# Fitting a minibinder to a viral tail assembly chaperone

Near the end of the target chain, a phenylalanine shares a short helix with a tryptophan, forming a greasy patch flanked by acidic residues. The target is a tail assembly chaperone from Annadreamyvirus, or possibly one domain of it. An 81-residue minibinder is modelled against this patch and the edge of a nearby β-sheet.

Target sequence: MITVQTEVQALGHMVPVEICFTPDDPACITFTFFNQADDSTPEWLVGRDLLKDVLEKGYSGLGDVRFLAIENEIKMGLSSPEGQGYVLFDRDIIEEFVEMIYEEVPEGEDVYEIPDGVPEDWEDTFDES

Starting binder: MILEYIVPKDSAAGRFIRYVYLRQLGAYPVDHGKPIKLLGIEVKIEIRKIENPNEFLLVVDVKEKDYEKIREFLDKLLGLN

Here is the predicted structure of the unmutated complex.
């Protein structure tokens, strides 16, 4: 388990956040935000390749979570039924986290066991073509 | 129609379900339902937090015509039959 705890800027406030990776679930990163105003801890599951891609290409993501690299920061755009917003991470923190998680489970080694009952052609029928 | 399952996070099925979400959505908020495709069928799926942090509640909203096919698949995936 690799965990980073940091603070991010959200609309003029610093919000504690925990970013967690486990080698047992290697495609997935959990972002947990600690909202001090209401004591809520919203969680977002994020594909780890979105972080790798924003560092390499300057942007990543479609839909509810979008990343953008701007100078020394990584902007994380978040959309939900409650509203839209963004948070800003220090680029160096994201770079170190990505380096640690890909050292633990290298690219191409994030393979999942396919449970019984899943059709062999599931990649065609579980995705929009 | 609503299907509900308690799923261990540390299981092949639990990891596969989360992986299918990430593959179709890229990222998603916990406790909110999102449309995805299973077996070529659009369903609305939510991963919901529950008291036990090692498990999650899987909530699947599926049309009546597709219910039995999705139920049979999910039951088998989760080792319930």
């Amino acid at each position: 388990m690799i965990t980073v705890q940091t603070e991010v800027q959200a609309l003029g406030h610093m919000v504690p956040v925990e970013i967690c990776f486990t080698p047992d679930d290697p495609a997935c990163i959990t972002f947990t935000f600690f909202n001090q105003a209401d004591d809520s801890t919203p969680e977002w599951l994020v594909g780890r390749d979105l972080l790798k891609d924003v560092l390499e290409k300057g942007y990543s993501g479609l839909g509810d979570v979008r990343f953008l690299a701007i100078e020394n920061e990584i902007k994380m755009g978040l959309s939900s039924p409650e509203g839209q917003g963004y948070v800003l991470f220090d680029r160096d923190i994201i770079e170190e986290f990505v380096e640690m998680i890909y050292e633990e489970v290298p690219e191409g080694e994030d393979v999942y066991e396919i449970p019984d009952g899943v059709p062999e052609d599931w990649e065609d029928t579980f995705d929009e073509s | 129609m609503i299907l509900e399952y308690i799923v261990p996070k540390d299981s092949a099925a639990g990891r596969f379900i989360r992986y299918v979400y990430l593959r179709q959505l890229g990222a998603y908020p916990v406790d909110h339902g999102k449309p995805i495709k299973l077996l070529g069928i659009e369903v609305k799926i939510e991963i919901r937090k529950i008291e036990n942090p090692n498990e999650f509640l899987l909530v699947v909203d599926v049309k009546e015509k597709d219910y039995e096919k999705i139920r049979e698949f999910l039951d088998k995936l989760l080792g319930l039959n």

All structures here are computed, and every verdict on binding comes from a prediction of the interface, with nothing measured. Each step makes substitutions in the baseline, the best binder so far, and is compared with it.

## A13Q + L38G

What happens when the binder takes on A13Q + L38G? Predicted binding is much weaker, and no reliable pose emerges. Binder Ala13 only grazes target Pro115, while Leu38 rests on the target's helical phenylalanine, Phe126. Glycine removes that side chain and may loosen its strand, though the larger glutamine could also be responsible.

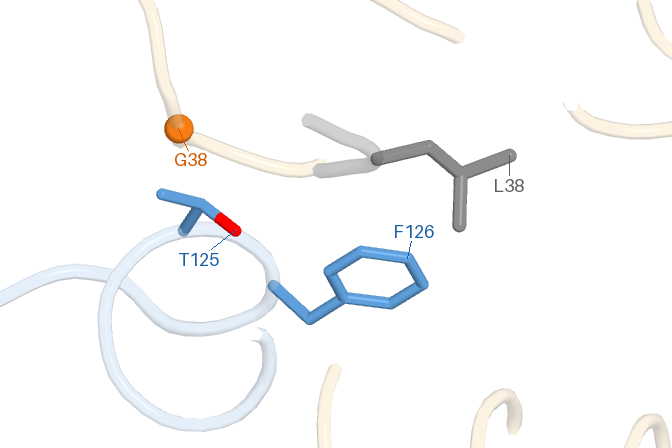
L38G, overlaid on the earlier pose near target Thr125 and Phe126, with the old side chain gray, the new one orange and target residues blue. The close-ups each come from a single predicted structure, whose polar contacts are dashed; the discussion ignores those that don't recur across predictions.

## R18Y + L25F

How does R18Y + L25F compare? It ranks far lower. In the binder's first helix, Arg18 forms a salt bridge with target Asp25 and leans on Leu45, whereas binder Leu25 hardly reaches target Leu62. Tyrosine cannot supply the positive charge, which is one possible cause, but the variant's placement is too uncertain to tell.

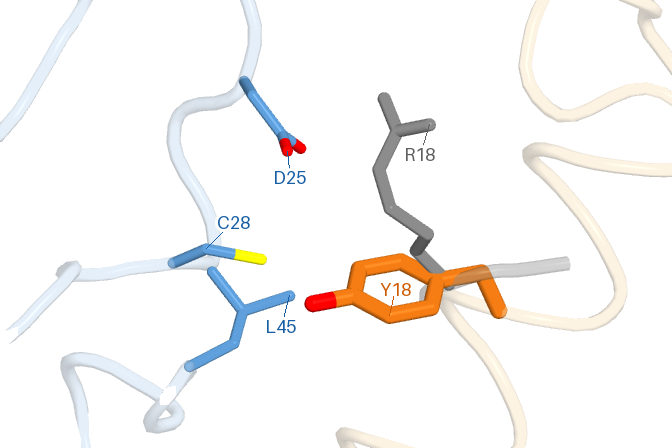
R18Y beside target Asp25, Cys28 and Leu45.

## F16D + A27F

What does F16D + A27F do? The modelled interaction gets much weaker, with no trustworthy pose. Binder Phe16 nestles among target Ile114, Pro115, Val118, Trp122 and Phe126, an oily setting for a charged aspartate. Binder Ala27 lies against target Val46 and Val65, where a ring may not fit. Either substitution could account for the drop.

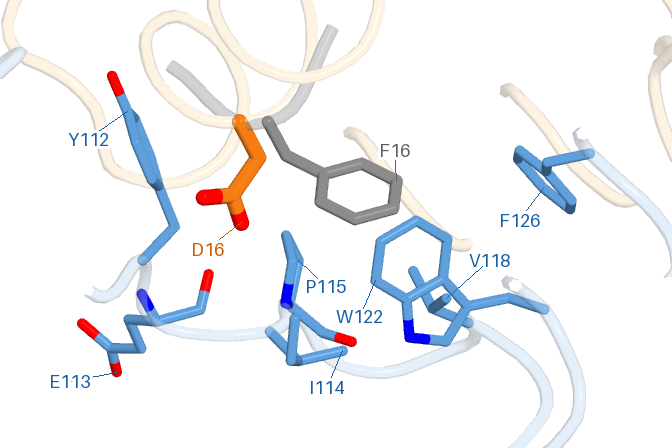
F16D, overlaid on the earlier pose among target Ile114, Pro115, Val118, Trp122 and Phe126.

## V30N + L39Q

Where does V30N + L39Q land? It ranks lower, and its position on the target is unclear. Both sites are in binder loops: Val30 touches target Glu43 and hydrogen-bonds to it backbone to backbone, while Leu39 covers target Pro119 and Phe126. Polar amides probably serve these packing roles less well.

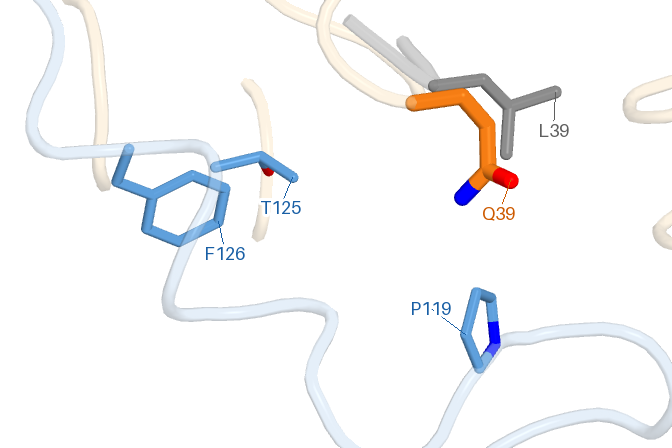
L39Q next to target Pro119, Thr125 and Phe126.

## Y19D + R23I

And with Y19D + R23I? Predicted binding becomes far weaker, leaving no dependable model of the complex. Binder Tyr19 sits against the target's Ala27, Tyr112 and Trp122. One turn along, Arg23 lies on Trp122 and forms salt bridges with target Glu123 and Asp127. Together the substitutions remove a ring and a positive charge and add a negative one, a likely mismatch for this aromatic, acidic surface.

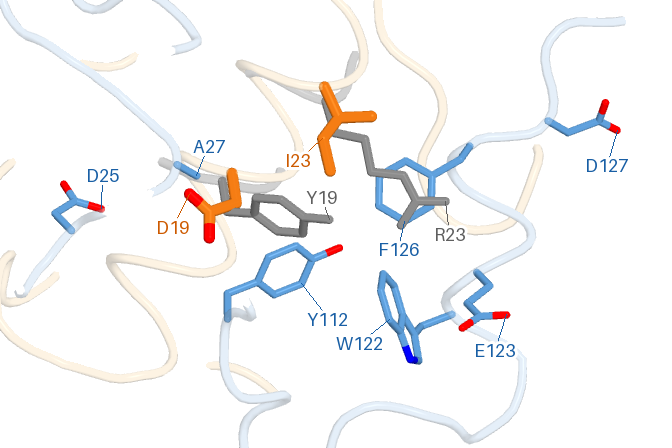
Y19D + R23I near target Ala27, Tyr112, Trp122, Glu123 and Asp127.

## L22Q

What is the effect of L22Q alone? The design falls far below the baseline and has no convincing pose. Binder Leu22 reaches from the first helix to target Cys28, Leu45, Val46 and Gly47. Glutamine is similar in size, so the likely problem is placing a polar amide against a mostly nonpolar piece of sheet.

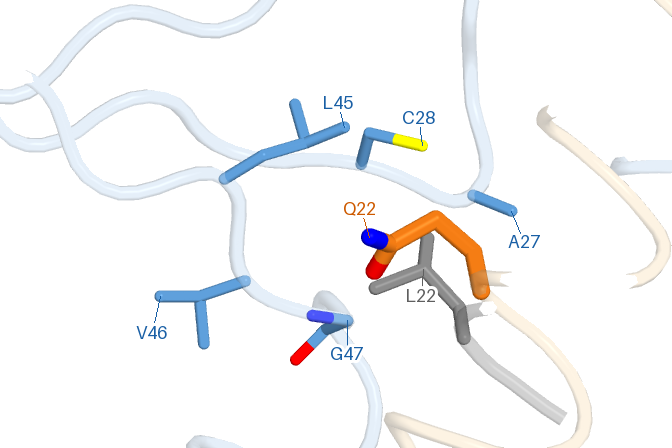
L22Q facing target Cys28, Leu45, Val46 and Gly47.

## F16I + R18V

How does the binder fare with F16I + R18V? The modelled interaction is much weaker, and the arrangement is uncertain. Isoleucine keeps position 16 hydrophobic but lacks the ring that meets target Trp122 and Phe126, and valine cannot pair with target Asp25. Both are also β-branched, which tends to disfavor a helix. Their effects cannot be separated.

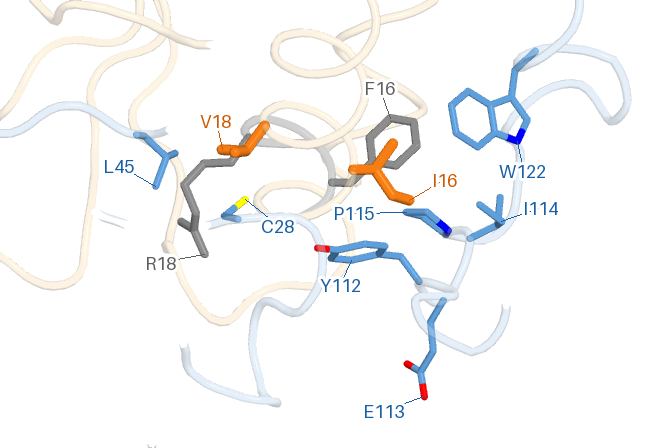
F16I + R18V, with target Leu45, Ile114, Pro115 and Trp122 among the surrounding residues.

## L25R + L39G

What comes of L25R + L39G? Predicted binding is weaker, with no well-defined pose. Arginine replaces a binder leucine at the fringe of the interface, and glycine removes the side chain covering target Pro119 and Phe126. Both variants that give up Leu39 rank lower, suggesting that it matters, although each carries a second substitution.

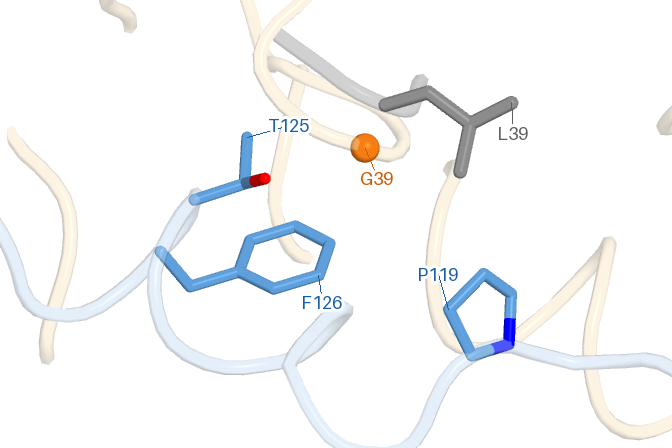
L39G beside target Pro119, Thr125 and Phe126.

## L77R

Does L77R change the picture? It ranks far lower, and the binder cannot be placed reliably. Leu77, in the binder's second helix, rests on target Pro115. Although the target loop includes acidic residues, this particular contact is nonpolar, and a long, charged arginine may disturb it or the binder's own packing.

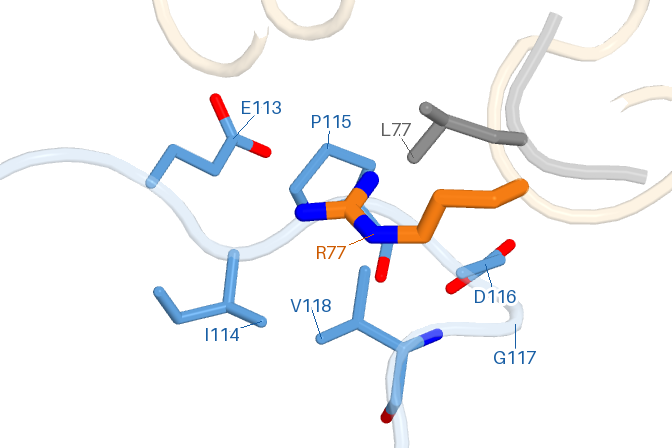
L77R, overlaid on the earlier pose along the target loop from Glu113 to Val118.

## F16W

What does F16W bring? The modelled interaction gets weaker. Tryptophan still contacts target Pro115, Val118 and Trp122 but loses Ile114 and Phe126. Elsewhere, binder Ala12 picks up target Pro115 and binder Pro29 picks up target Asp64, while binder Lys49 loses its salt bridge to target Glu43. The larger ring seems to fit less completely.

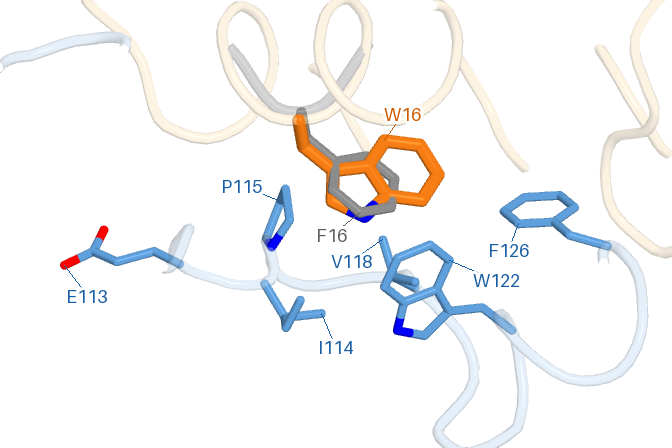
F16W among target Ile114, Pro115, Val118, Trp122 and Phe126.

## F16L

How about F16L? This design ranks lower, without a dependable pose. Leucine is hydrophobic and comfortable in a helix, but probably cannot span the pocket from target Ile114 to Phe126 as the flat phenyl ring does. Taken with the tryptophan result, this suggests that shape matters as well as greasiness.

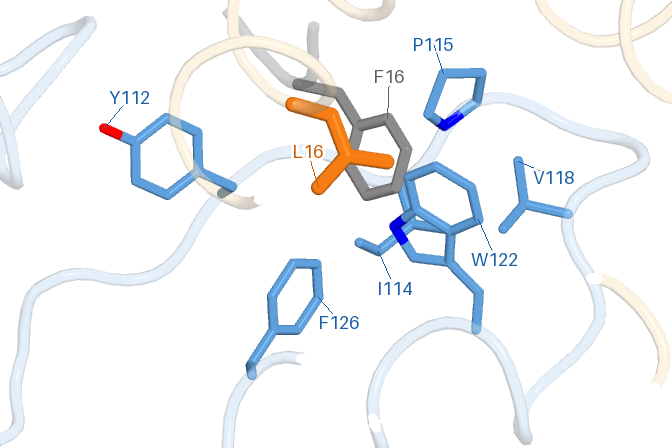
F16L near target Ile114, Pro115, Val118, Trp122 and Phe126.

## R18K + Y28W

What follows from R18K + Y28W? Predicted binding is weaker, and the docking is unresolved. Lysine keeps the charge of binder Arg18 but may not match its geometry at target Asp25. Binder Tyr28 pairs its backbone with target Leu45 and lies against that residue, a fit that a larger ring could upset. Both swaps are conservative, and neither can be singled out.

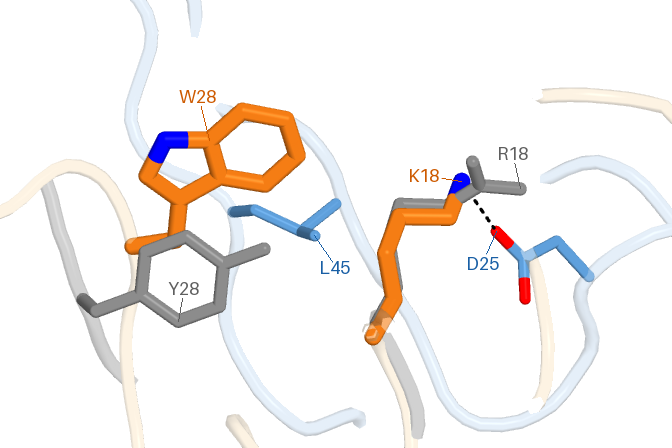
R18K + Y28W beside target Asp25 and Leu45.

## F16Y + A27D

How does F16Y + A27D turn out? It ranks far below the baseline, with no credible pose. Tyrosine brings a hydroxyl to the nonpolar pocket around target Val118, and aspartate brings a charge to target Val46 and Val65. Either group may have to shed water without finding a polar partner.

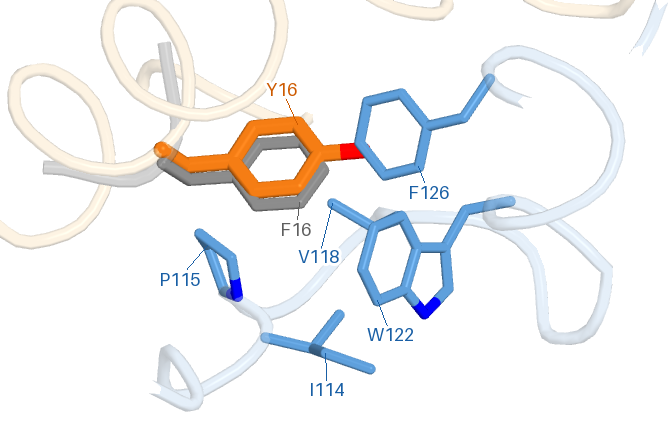
F16Y surrounded by target Ile114, Pro115, Val118, Trp122 and Phe126.

## R15Y

What does R15Y do to the design? The modelled interaction becomes much weaker, and no pose is well supported. Binder Arg15 lies against target Asp24 and Tyr112 and hydrogen-bonds to the Asp24 backbone. A broad, rigid ring may be hard to accommodate there, though the contacts do not establish the cause.

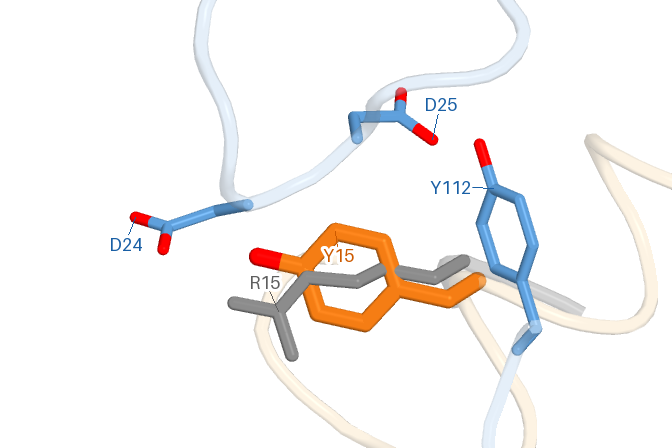
R15Y near target Asp24, Asp25 and Tyr112.

## P29Q

Where does P29Q leave the binder? Predicted binding is much stronger, and this design becomes the baseline. Glutamine lies against target Trp44 just as proline did, and binder Lys49 loses its salt bridge to target Glu43, so the contacts do not explain the gain.

The backbone offers a possible reason. Position 29 is in a strand, between binder residues that hydrogen-bond to target Leu45 and Glu43. Proline has no backbone NH and restricts strand geometry, so replacing it may let the strand pair more comfortably.

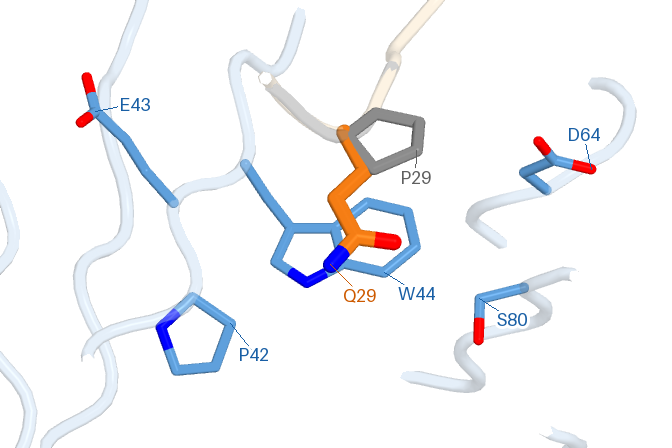
P29Q with target Pro42, Glu43, Trp44, Asp64 and Ser80.

## A27I

What happens when A27I joins P29Q? The design ranks far lower and loses its clear pose. Isoleucine suits strands and is nonpolar like target Val46 and Val65, which binder Ala27 touches, so crowding is the likelier trouble. That also fits the earlier variants with phenylalanine or aspartate here, both larger than alanine.

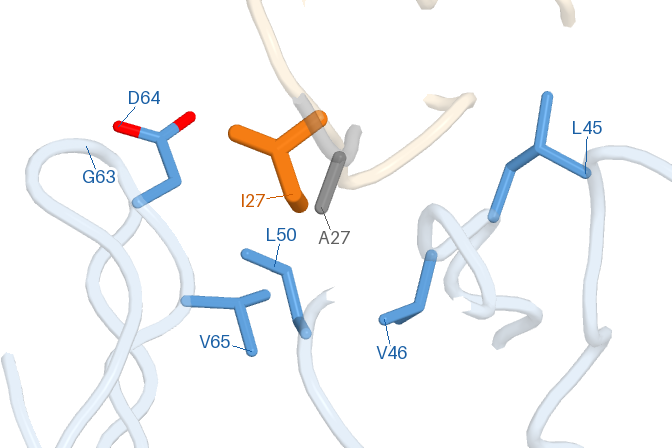
A27I near target Leu45, Val46, Leu50 and Val65.

## R15L + G40T

How does R15L + G40T compare? The modelled interaction gets stronger, and both substitutions join P29Q in the baseline. Binder Leu15 keeps the contact with target Tyr112 and touches Asp25 in place of Asp24. Binder Thr40 retains glycine's backbone hydrogen bond to target Thr125 and adds packing against it. Some contacts lapse elsewhere, including binder Ala12 with target Glu113.

The added packing may help, but neither substitution is tested alone. Position 15 evidently can do without a charge, so tyrosine's earlier problem may be one of shape.

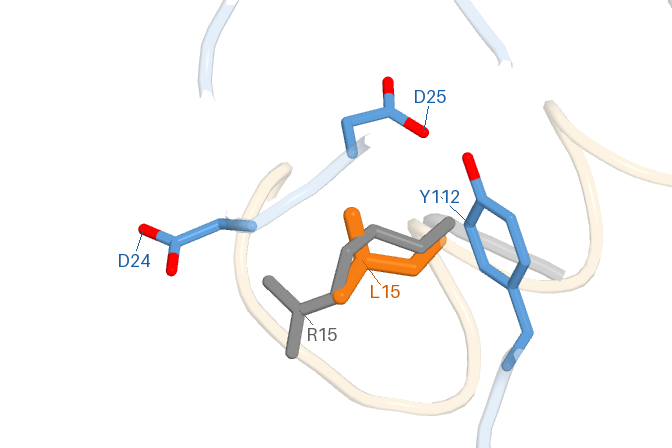
R15L beside target Asp24, Asp25 and Tyr112.

## P8K

What difference does P8K make? Predicted binding is much weaker, so the baseline stands. Neither proline nor lysine at this position in the binder's first strand makes a lasting contact with the target, leaving the drop unexplained by contacts. Pro8 may help set the path into the first helix.

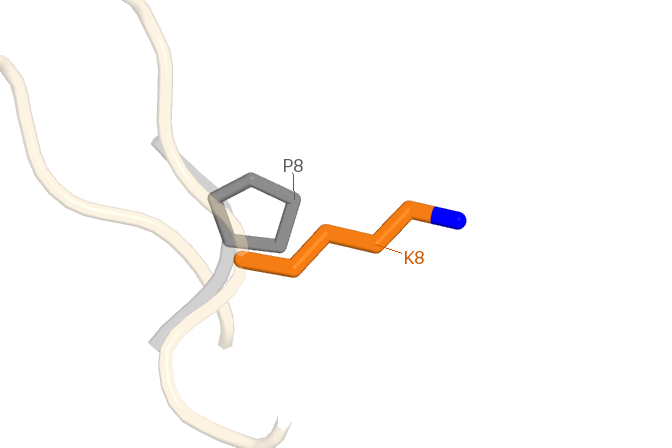
P8K, with no target residue close enough to be drawn.

## What this target wants

The best design carries R15L + P29Q + G40T. It ranks far higher than the starting binder, and its interface is predicted with confidence.

Final binder: MILEYIVPKDSAAGLFIRYVYLRQLGAYQVDHGKPIKLLTIEVKIEIRKIENPNEFLLVVDVKEKDYEKIREFLDKLLGLN

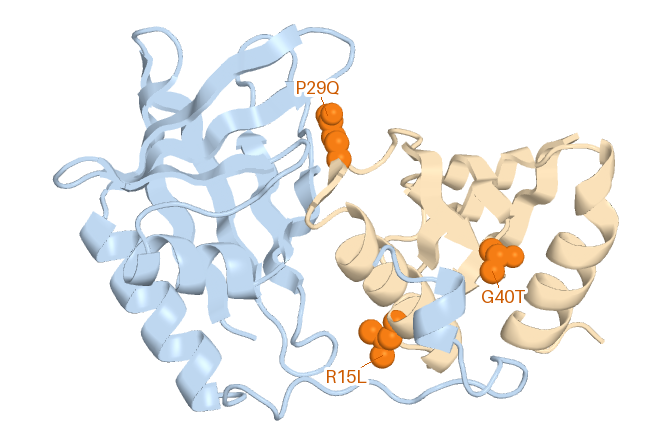
The final complex, with the target pale blue, the binder pale orange and the side chains that differ from the start as orange spheres.

The predictions favor a closely fitted hydrophobic face. Binder Phe16 fills the pocket beside target Trp122 and Phe126, Leu22 meets the sheet, and Leu77 covers Pro115; single substitutions support keeping all three. Binder Tyr19 on Trp122, and Leu38 and Leu39 on Phe126, also look useful, though they are changed only in pairs.

Along the target's strand from Glu43 to Gly47, the models favor backbone pairing through binder Gly26, Tyr28 and Val30, with a small alanine at 27 and glutamine over proline at 29. Binder Arg18 and Arg23 supply positive charge opposite the target's acidic residues, while Leu15 and Thr40 are favored as a pair.

The predictions argue against polar or charged groups on the nonpolar patches, a larger or smaller side chain at 16, bulk at 27 and tyrosine at 15. They also favor keeping Pro8, even though it makes no steady contact with the target.